# Recognition of a DUF4160 domain by an antibody Fv

The surface covered by this antibody Fv consists of one helix, the loop leading into it and some neighbouring strand residues of a bacterial DUF4160 domain-containing protein. It offers prolines, aliphatic side chains and several positive charges.

Target sequence: MSPTVFRKAGYRFFFISREEERMHVHVVSADGEAKFWLKPNIELARNYRYPVPQLRYIKALIEEQYDELTGAWRGYFRR

Starting Fv: VH: QVQLKQSGAELMKPGASVKISCKATGYSITDYSIEWVKQRPGHGLEWIGEIDTDLRYINYNEKFKGKATLTADTSSNTAYMQLSSLTSEDSAVYYCARLFVVEVGGKLEYAFAFWGQGTSVTVSS VL: DIQLTQSPASLSASVGETVTITCRASGNIDNKLAWYQQKQGKSPQLLVYNANNLEDGVPSRFSGSGSGTQYSLKINSLQPEDFGNYYCQHLYTGLYTFGGGTKLELK

All structures and binding outcomes here are computed predictions, with no assay behind them. Numbering is sequential along each chain. Residues marked heavy or light belong to the Fv, and all others to the target.

At the outset, heavy CDR-H2 lies against Val52, Leu55, Arg56 and Lys59 of the helix and reaches Leu44 and Asn47 in the strands. CDR-H3 covers Pro51, Pro53 and Tyr57, while light CDR-L3 sits beside the loop at Arg49. Each trial is compared with the parent sequence, the best design up to that point.

## Trial 1. Heavy Tyr32→Thr + heavy Tyr110→Ile

The predicted affinity with these changes is essentially unaltered. Heavy position 32, in CDR-H1, only grazes Arg56 as either residue. In CDR-H3, heavy Ile110 rests on Pro51 and Pro53 as the tyrosine does, and light Tyr96 gains contact with Pro51. The prolines appear to accept aliphatic as well as aromatic cover. The parent sequence stays.

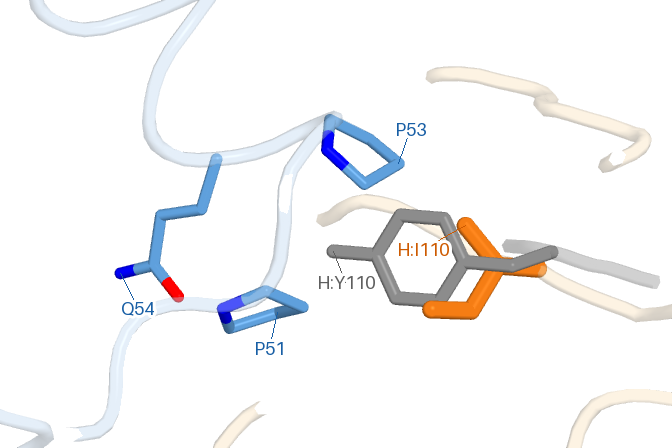
Heavy Tyr110→Ile beside Pro51, Pro53 and Gln54, with the old side chain gray, the new one orange and target residues blue. Here and below, any dashes link polar atoms that lie close in one sampled model; only those that persist from model to model count as bonds in the text.

## Trial 2. Heavy Lys107→Arg + light Gly94→Ser

Built from the parent sequence, this variant is predicted to be the stronger binder. Light Gly94 in CDR-L3 merely brushes Arg49, Tyr50 and Pro51, whereas serine packs against Arg49 and forms a backbone-to-backbone hydrogen bond with it. Light Tyr96 also settles on Pro51 and hydrogen-bonds to the Val52 backbone.

Replacing a flexible glycine may steady the loop. Heavy position 107 in CDR-H3 makes no lasting contact either way, so serine is the likelier contributor, though the two changes are not separated. Both are carried forward.

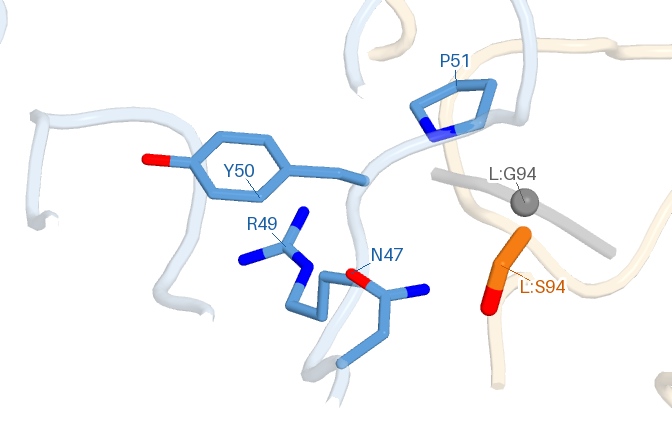
Light Gly94→Ser with Asn47, Arg49, Tyr50 and Pro51.

## Trial 3. Light Tyr92→Glu + light Tyr96→Phe

The thing to know about this pair is that it greatly weakens the predicted interaction. No reliable pose emerges. In the parent sequence, light Tyr92 lies at the fringe of Asp31, Arg49 and Pro51, and light Tyr96 contacts Pro51 and Val52. Phenylalanine lacks the hydroxyl for the bond to Val52, and glutamate puts a negative charge near the target's Asp31. Either could matter, and neither is kept.

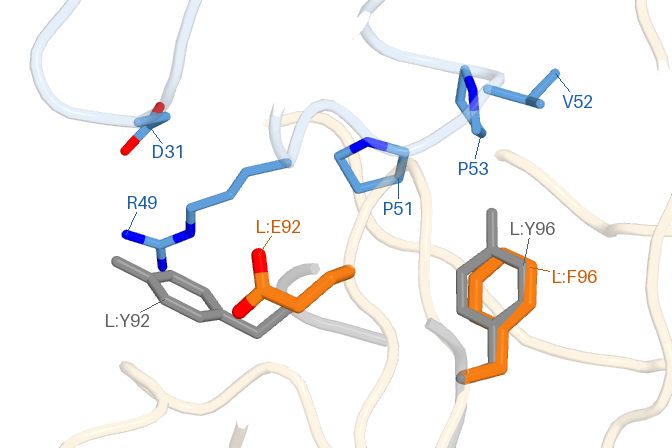
Light Tyr92→Glu + light Tyr96→Phe, laid onto the parent pose, with Asp31, Arg49, Pro51, Val52 and Pro53.

## Trial 4. Light Tyr92→Gly

What this change does to modelled binding is weaken it sharply. Glycine retains only a glancing contact with Pro51. Elsewhere, light Ser94 loses its backbone bond to Arg49, light Tyr96 leaves Pro51, and heavy Asp54 stops packing on Arg56. Although the tyrosine hardly touches the target, it probably holds CDR-L3 in shape for its neighbours. It is retained.

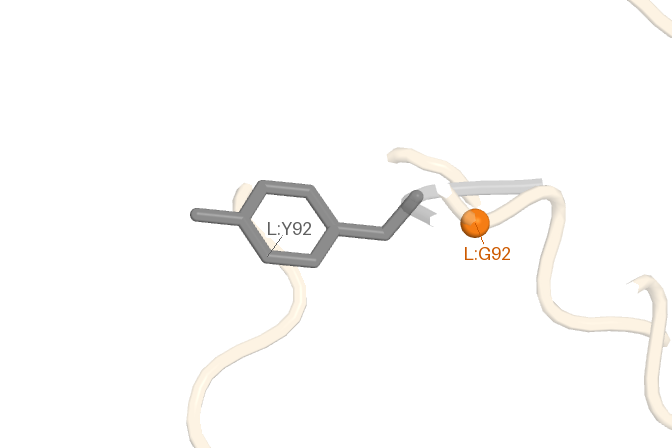
Light Tyr92→Gly, with the old binder laid onto the new pose and no target residue near enough to draw.

## Trial 5. Heavy Asp52→Ser + heavy Tyr110→Trp

With both changes included, the binder is expected to fall far short of the parent sequence. It cannot be placed on the target with confidence. Heavy Asp52 in CDR-H2 ordinarily packs on Val52 and forms a salt bridge with Arg56, which neutral serine cannot do. Tryptophan adds bulk over Pro51 and Pro53. This trial alone cannot divide the blame, and the pair is dropped.

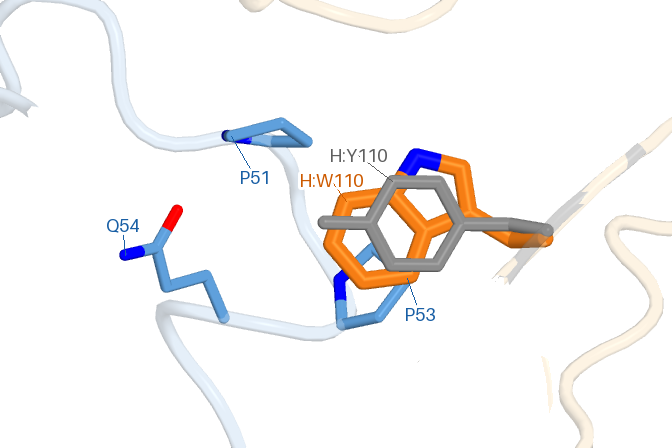
Heavy Tyr110→Trp, laid onto the parent pose, with Pro51, Pro53 and Gln54.

## Trial 6. Light Thr93→Ser + light Ser94→Pro

This variant is a weaker predicted binder than the parent sequence. Light position 93 loses its faint contacts with Arg49 and Pro51. Light Pro94 only skims Arg49, without the backbone bond, and light Tyr96 loses its hold on both Pro51 and Val52. Proline has no amide hydrogen and restricts the backbone, which plausibly disturbs the pairing of the two loops. Neither change is adopted.

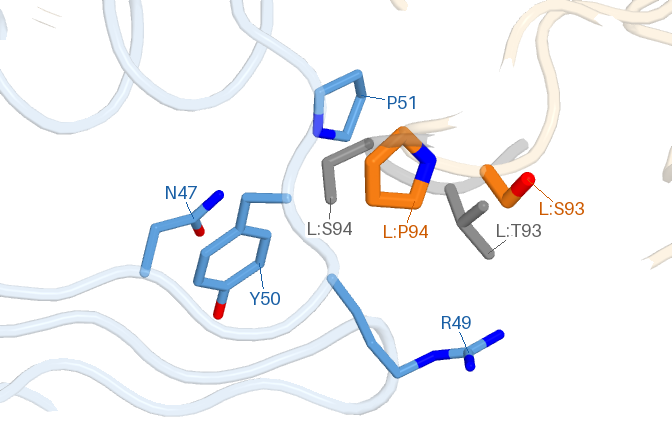
Light Thr93→Ser + light Ser94→Pro with Asn47, Arg49, Tyr50 and Pro51.

## Trial 7. Heavy Asp54→Glu

Predicted affinity improves with this change. The aspartate in CDR-H2 forms salt bridges with both Arg56 and Lys59. Glutamate keeps the bridge to Lys59 and still packs on Arg56, but comes near the like-charged Glu63. Heavy Leu108 gains contact with Gln54, while light Tyr96 loses its bond to Val52.

The longer side chain may reach Lys59 more comfortably, but the contacts do not clearly explain the gain. Heavy Glu54 joins the parent sequence.

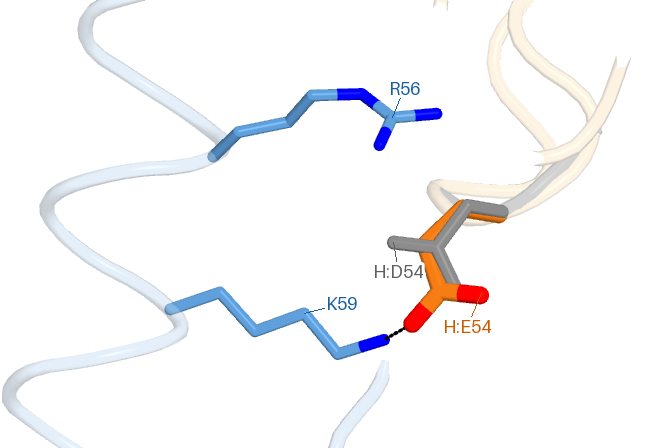
Heavy Asp54→Glu with Arg56 and Lys59.

## Trial 8. Heavy Tyr110→Trp + light Glu55→Leu

Set against the parent sequence, this variant is modelled as the stronger binder. Heavy Trp110 still covers Pro51 and Pro53 and extends to Gln54, as suits a broader ring. Heavy Leu108 gives up contacts with Pro53 and Gln54, and heavy Glu54 is no longer close to Glu63. Light position 55, in CDR-L2, has no steady contact before or after, though an indirect contribution remains possible.

Both changes are kept. Since tryptophan is accommodated here, the loss of heavy Asp52 becomes the likelier cause of the result in trial 5.

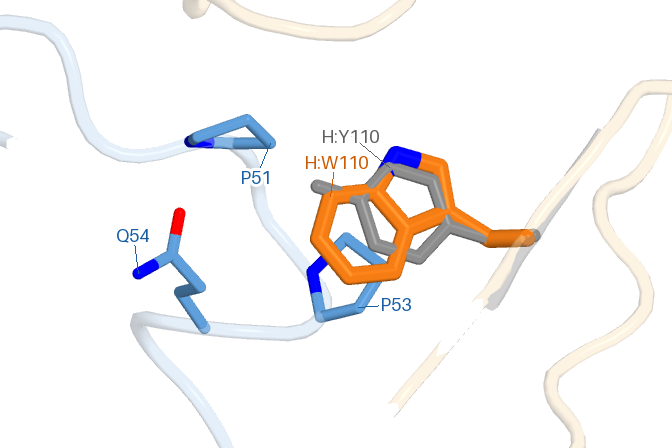
Heavy Tyr110→Trp with Pro51, Pro53 and Gln54.

## Trial 9. Light Tyr92→Phe + light Ser94→Lys

These changes severely weaken the predicted interaction. The variant has no dependable pose. Lysine brings a positive charge to the position that pairs with Arg49, so repulsion is plausible. Phenylalanine preserves the ring of light Tyr92 but removes its hydroxyl. Their effects cannot be separated, and both are discarded.

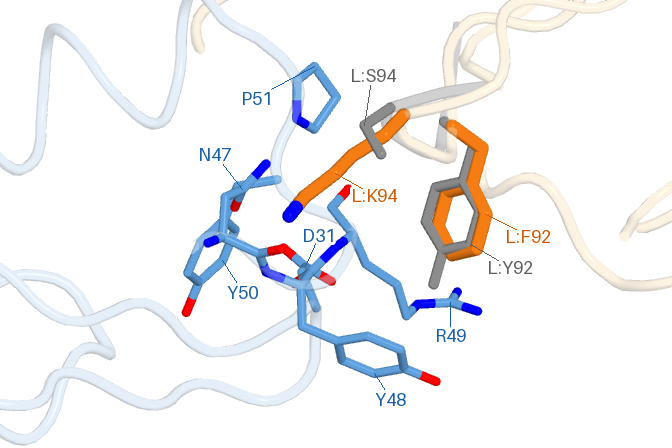
Light Tyr92→Phe + light Ser94→Lys, laid onto the parent pose, with Asp31, Arg49, Tyr50 and Pro51.

## Trial 10. Heavy Val101→Leu

The computed effect of this change is to weaken binding. Leucine packs on Pro53 just as valine does, but two CDR-H3 neighbours lose contacts: heavy Leu108 with Tyr57, and heavy Trp110 with Gln54. The larger side chain may crowd a loop that already fits closely. Valine stays.

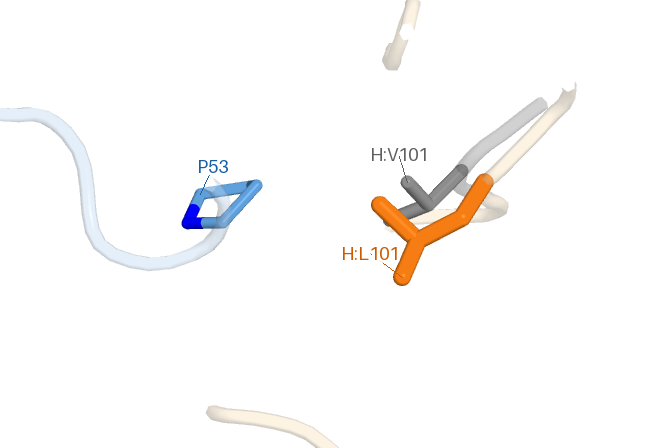
Heavy Val101→Leu with Pro53.

## Trial 11. Heavy Glu50→Lys + heavy Tyr57→Phe

As long as this pair is present, the binder is predicted to underperform the parent sequence by a wide margin. Its placement on the target becomes uncertain. In the parent sequence, heavy Glu50 packs on Val52, while heavy Tyr57 lies across Leu44, Asn47, Val52 and Leu55 and hydrogen-bonds to Asn47. The changes reverse a charge facing a basic surface and remove a bonding hydroxyl. Either may be costly, and CDR-H2 is left as it was.

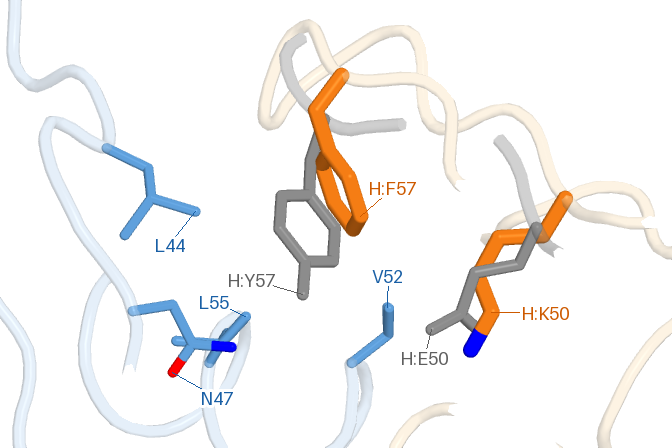
Heavy Glu50→Lys + heavy Tyr57→Phe with Leu44, Asn47, Val52 and Leu55.

## Trial 12. Light Tyr92→Gly

Made in the current parent sequence, this variant is again a weaker predicted binder. As in trial 4, the backbone bond from light Ser94 to Arg49 and the packing of light Tyr96 on Pro51 disappear. Heavy Trp110 also loses Gln54, and a new contact between light Thr93 and Arg49 does not compensate. The repeated losses support a structural role for the tyrosine, which remains.

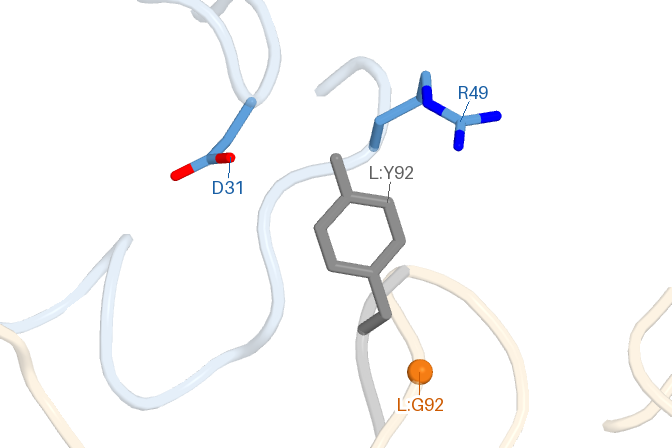
Light Tyr92→Gly with Asp31 and Arg49.

## Trial 13. Light Ser94→Glu + light Tyr96→Ala

Predicted affinity is compromised in this variant. Light Glu94 preserves both the backbone bond and the packing with Arg49, so these do not require serine. Light Ala96, however, no longer reaches Pro51, and heavy Glu54 again approaches Glu63. Loss of the aromatic ring is the more evident explanation, although it is not tested alone. Neither change is carried forward.

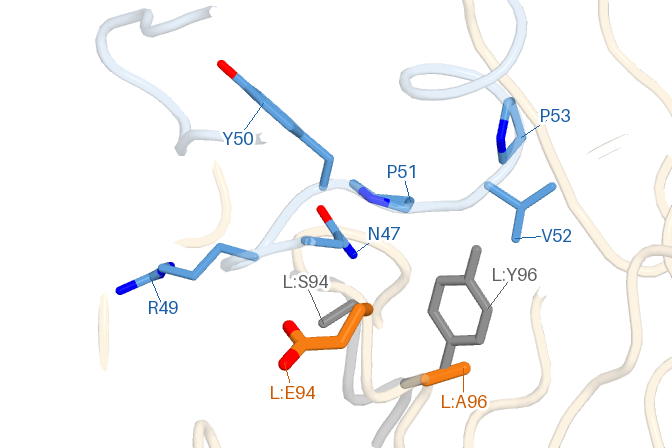
Light Ser94→Glu + light Tyr96→Ala with Arg49, Tyr50, Pro51 and Val52.

## Trial 14. Heavy Ser33→Asn + heavy Leu108→Glu

This variant is predicted to bind much more weakly than the parent sequence. Heavy position 33 in CDR-H1 packs on Val52 as either residue. Heavy Glu108 abandons the leucine's contact with Tyr57 and only grazes Pro53, while heavy Trp110 loses Gln54. A carboxylate is probably a poor partner for this nonpolar patch, though the larger asparagine may share the blame. Both are rejected.

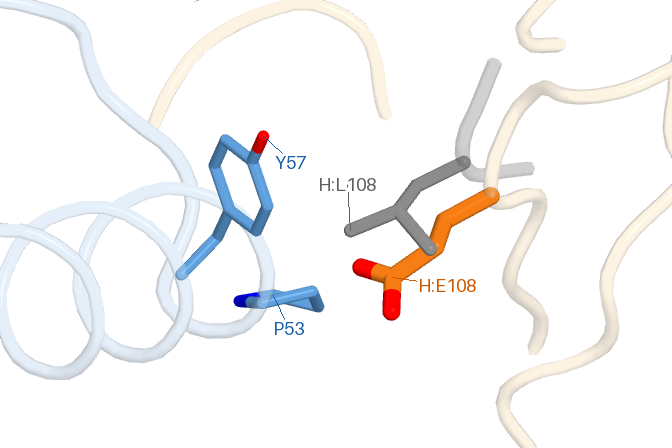
Heavy Leu108→Glu with Pro53 and Tyr57.

## Trial 15. Light Lys32→Ala

This change greatly weakens the modelled interaction. Neither residue at this CDR-L1 position has a steady contact with the target, yet the pose shifts and heavy Val101 comes off Pro53. Direct contacts do not account for this result, and the lysine may instead support the neighbouring loops. It is retained.

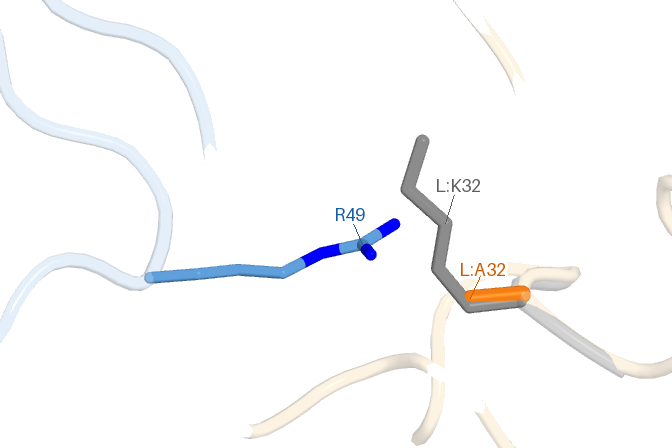
Light Lys32→Ala, with the old binder laid onto the new pose, and Arg49.

## The final design

The best design is the variant from trial 8, which carries heavy Asp54→Glu + Lys107→Arg + Tyr110→Trp and light Glu55→Leu + Gly94→Ser. It is predicted to bind far better than the starting Fv, through a confidently modelled interface.

Final Fv: VH: QVQLKQSGAELMKPGASVKISCKATGYSITDYSIEWVKQRPGHGLEWIGEIDTELRYINYNEKFKGKATLTADTSSNTAYMQLSSLTSEDSAVYYCARLFVVEVGGRLEWAFAFWGQGTSVTVSS VL: DIQLTQSPASLSASVGETVTITCRASGNIDNKLAWYQQKQGKSPQLLVYNANNLLDGVPSRFSGSGSGTQYSLKINSLQPEDFGNYYCQHLYTSLYTFGGGTKLELK

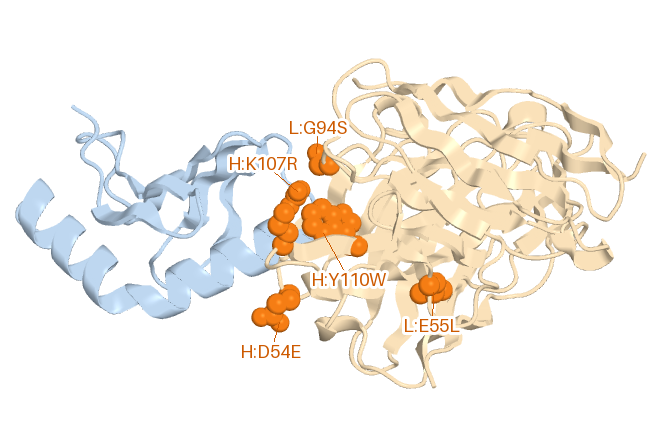
The final complex, with the target pale blue, the binder pale orange and side chains that differ from the start shown as orange spheres.

## What this target wants from a binder

Opposite the basic face of the helix, the predictions favor acidic side chains: heavy Asp52 for Arg56, and heavy Glu54 for Lys59. Backbone hydrogen bonds involving heavy Thr30 and Asp31 also hold Arg56. Beside them, heavy Tyr57 supplies a ring for Leu44, Val52 and Leu55 and a hydrogen bond to Asn47.

Over Pro51, Pro53 and Tyr57, they favor closely fitted nonpolar cover from heavy Leu99, Val101, Leu108 and Trp110, together with light Tyr96. At Arg49, they favor a backbone pairing such as light Ser94 provides.

The clearest things to avoid, each tested alone, are enlarging heavy Val101 to leucine and trimming light Tyr92 or Lys32, even though those two make little or no direct contact. Paired changes also argue, less decisively, against removing the CDR-H2 acids, charging heavy position 108, placing proline or lysine at light position 94, and replacing heavy Tyr57 or light Tyr96.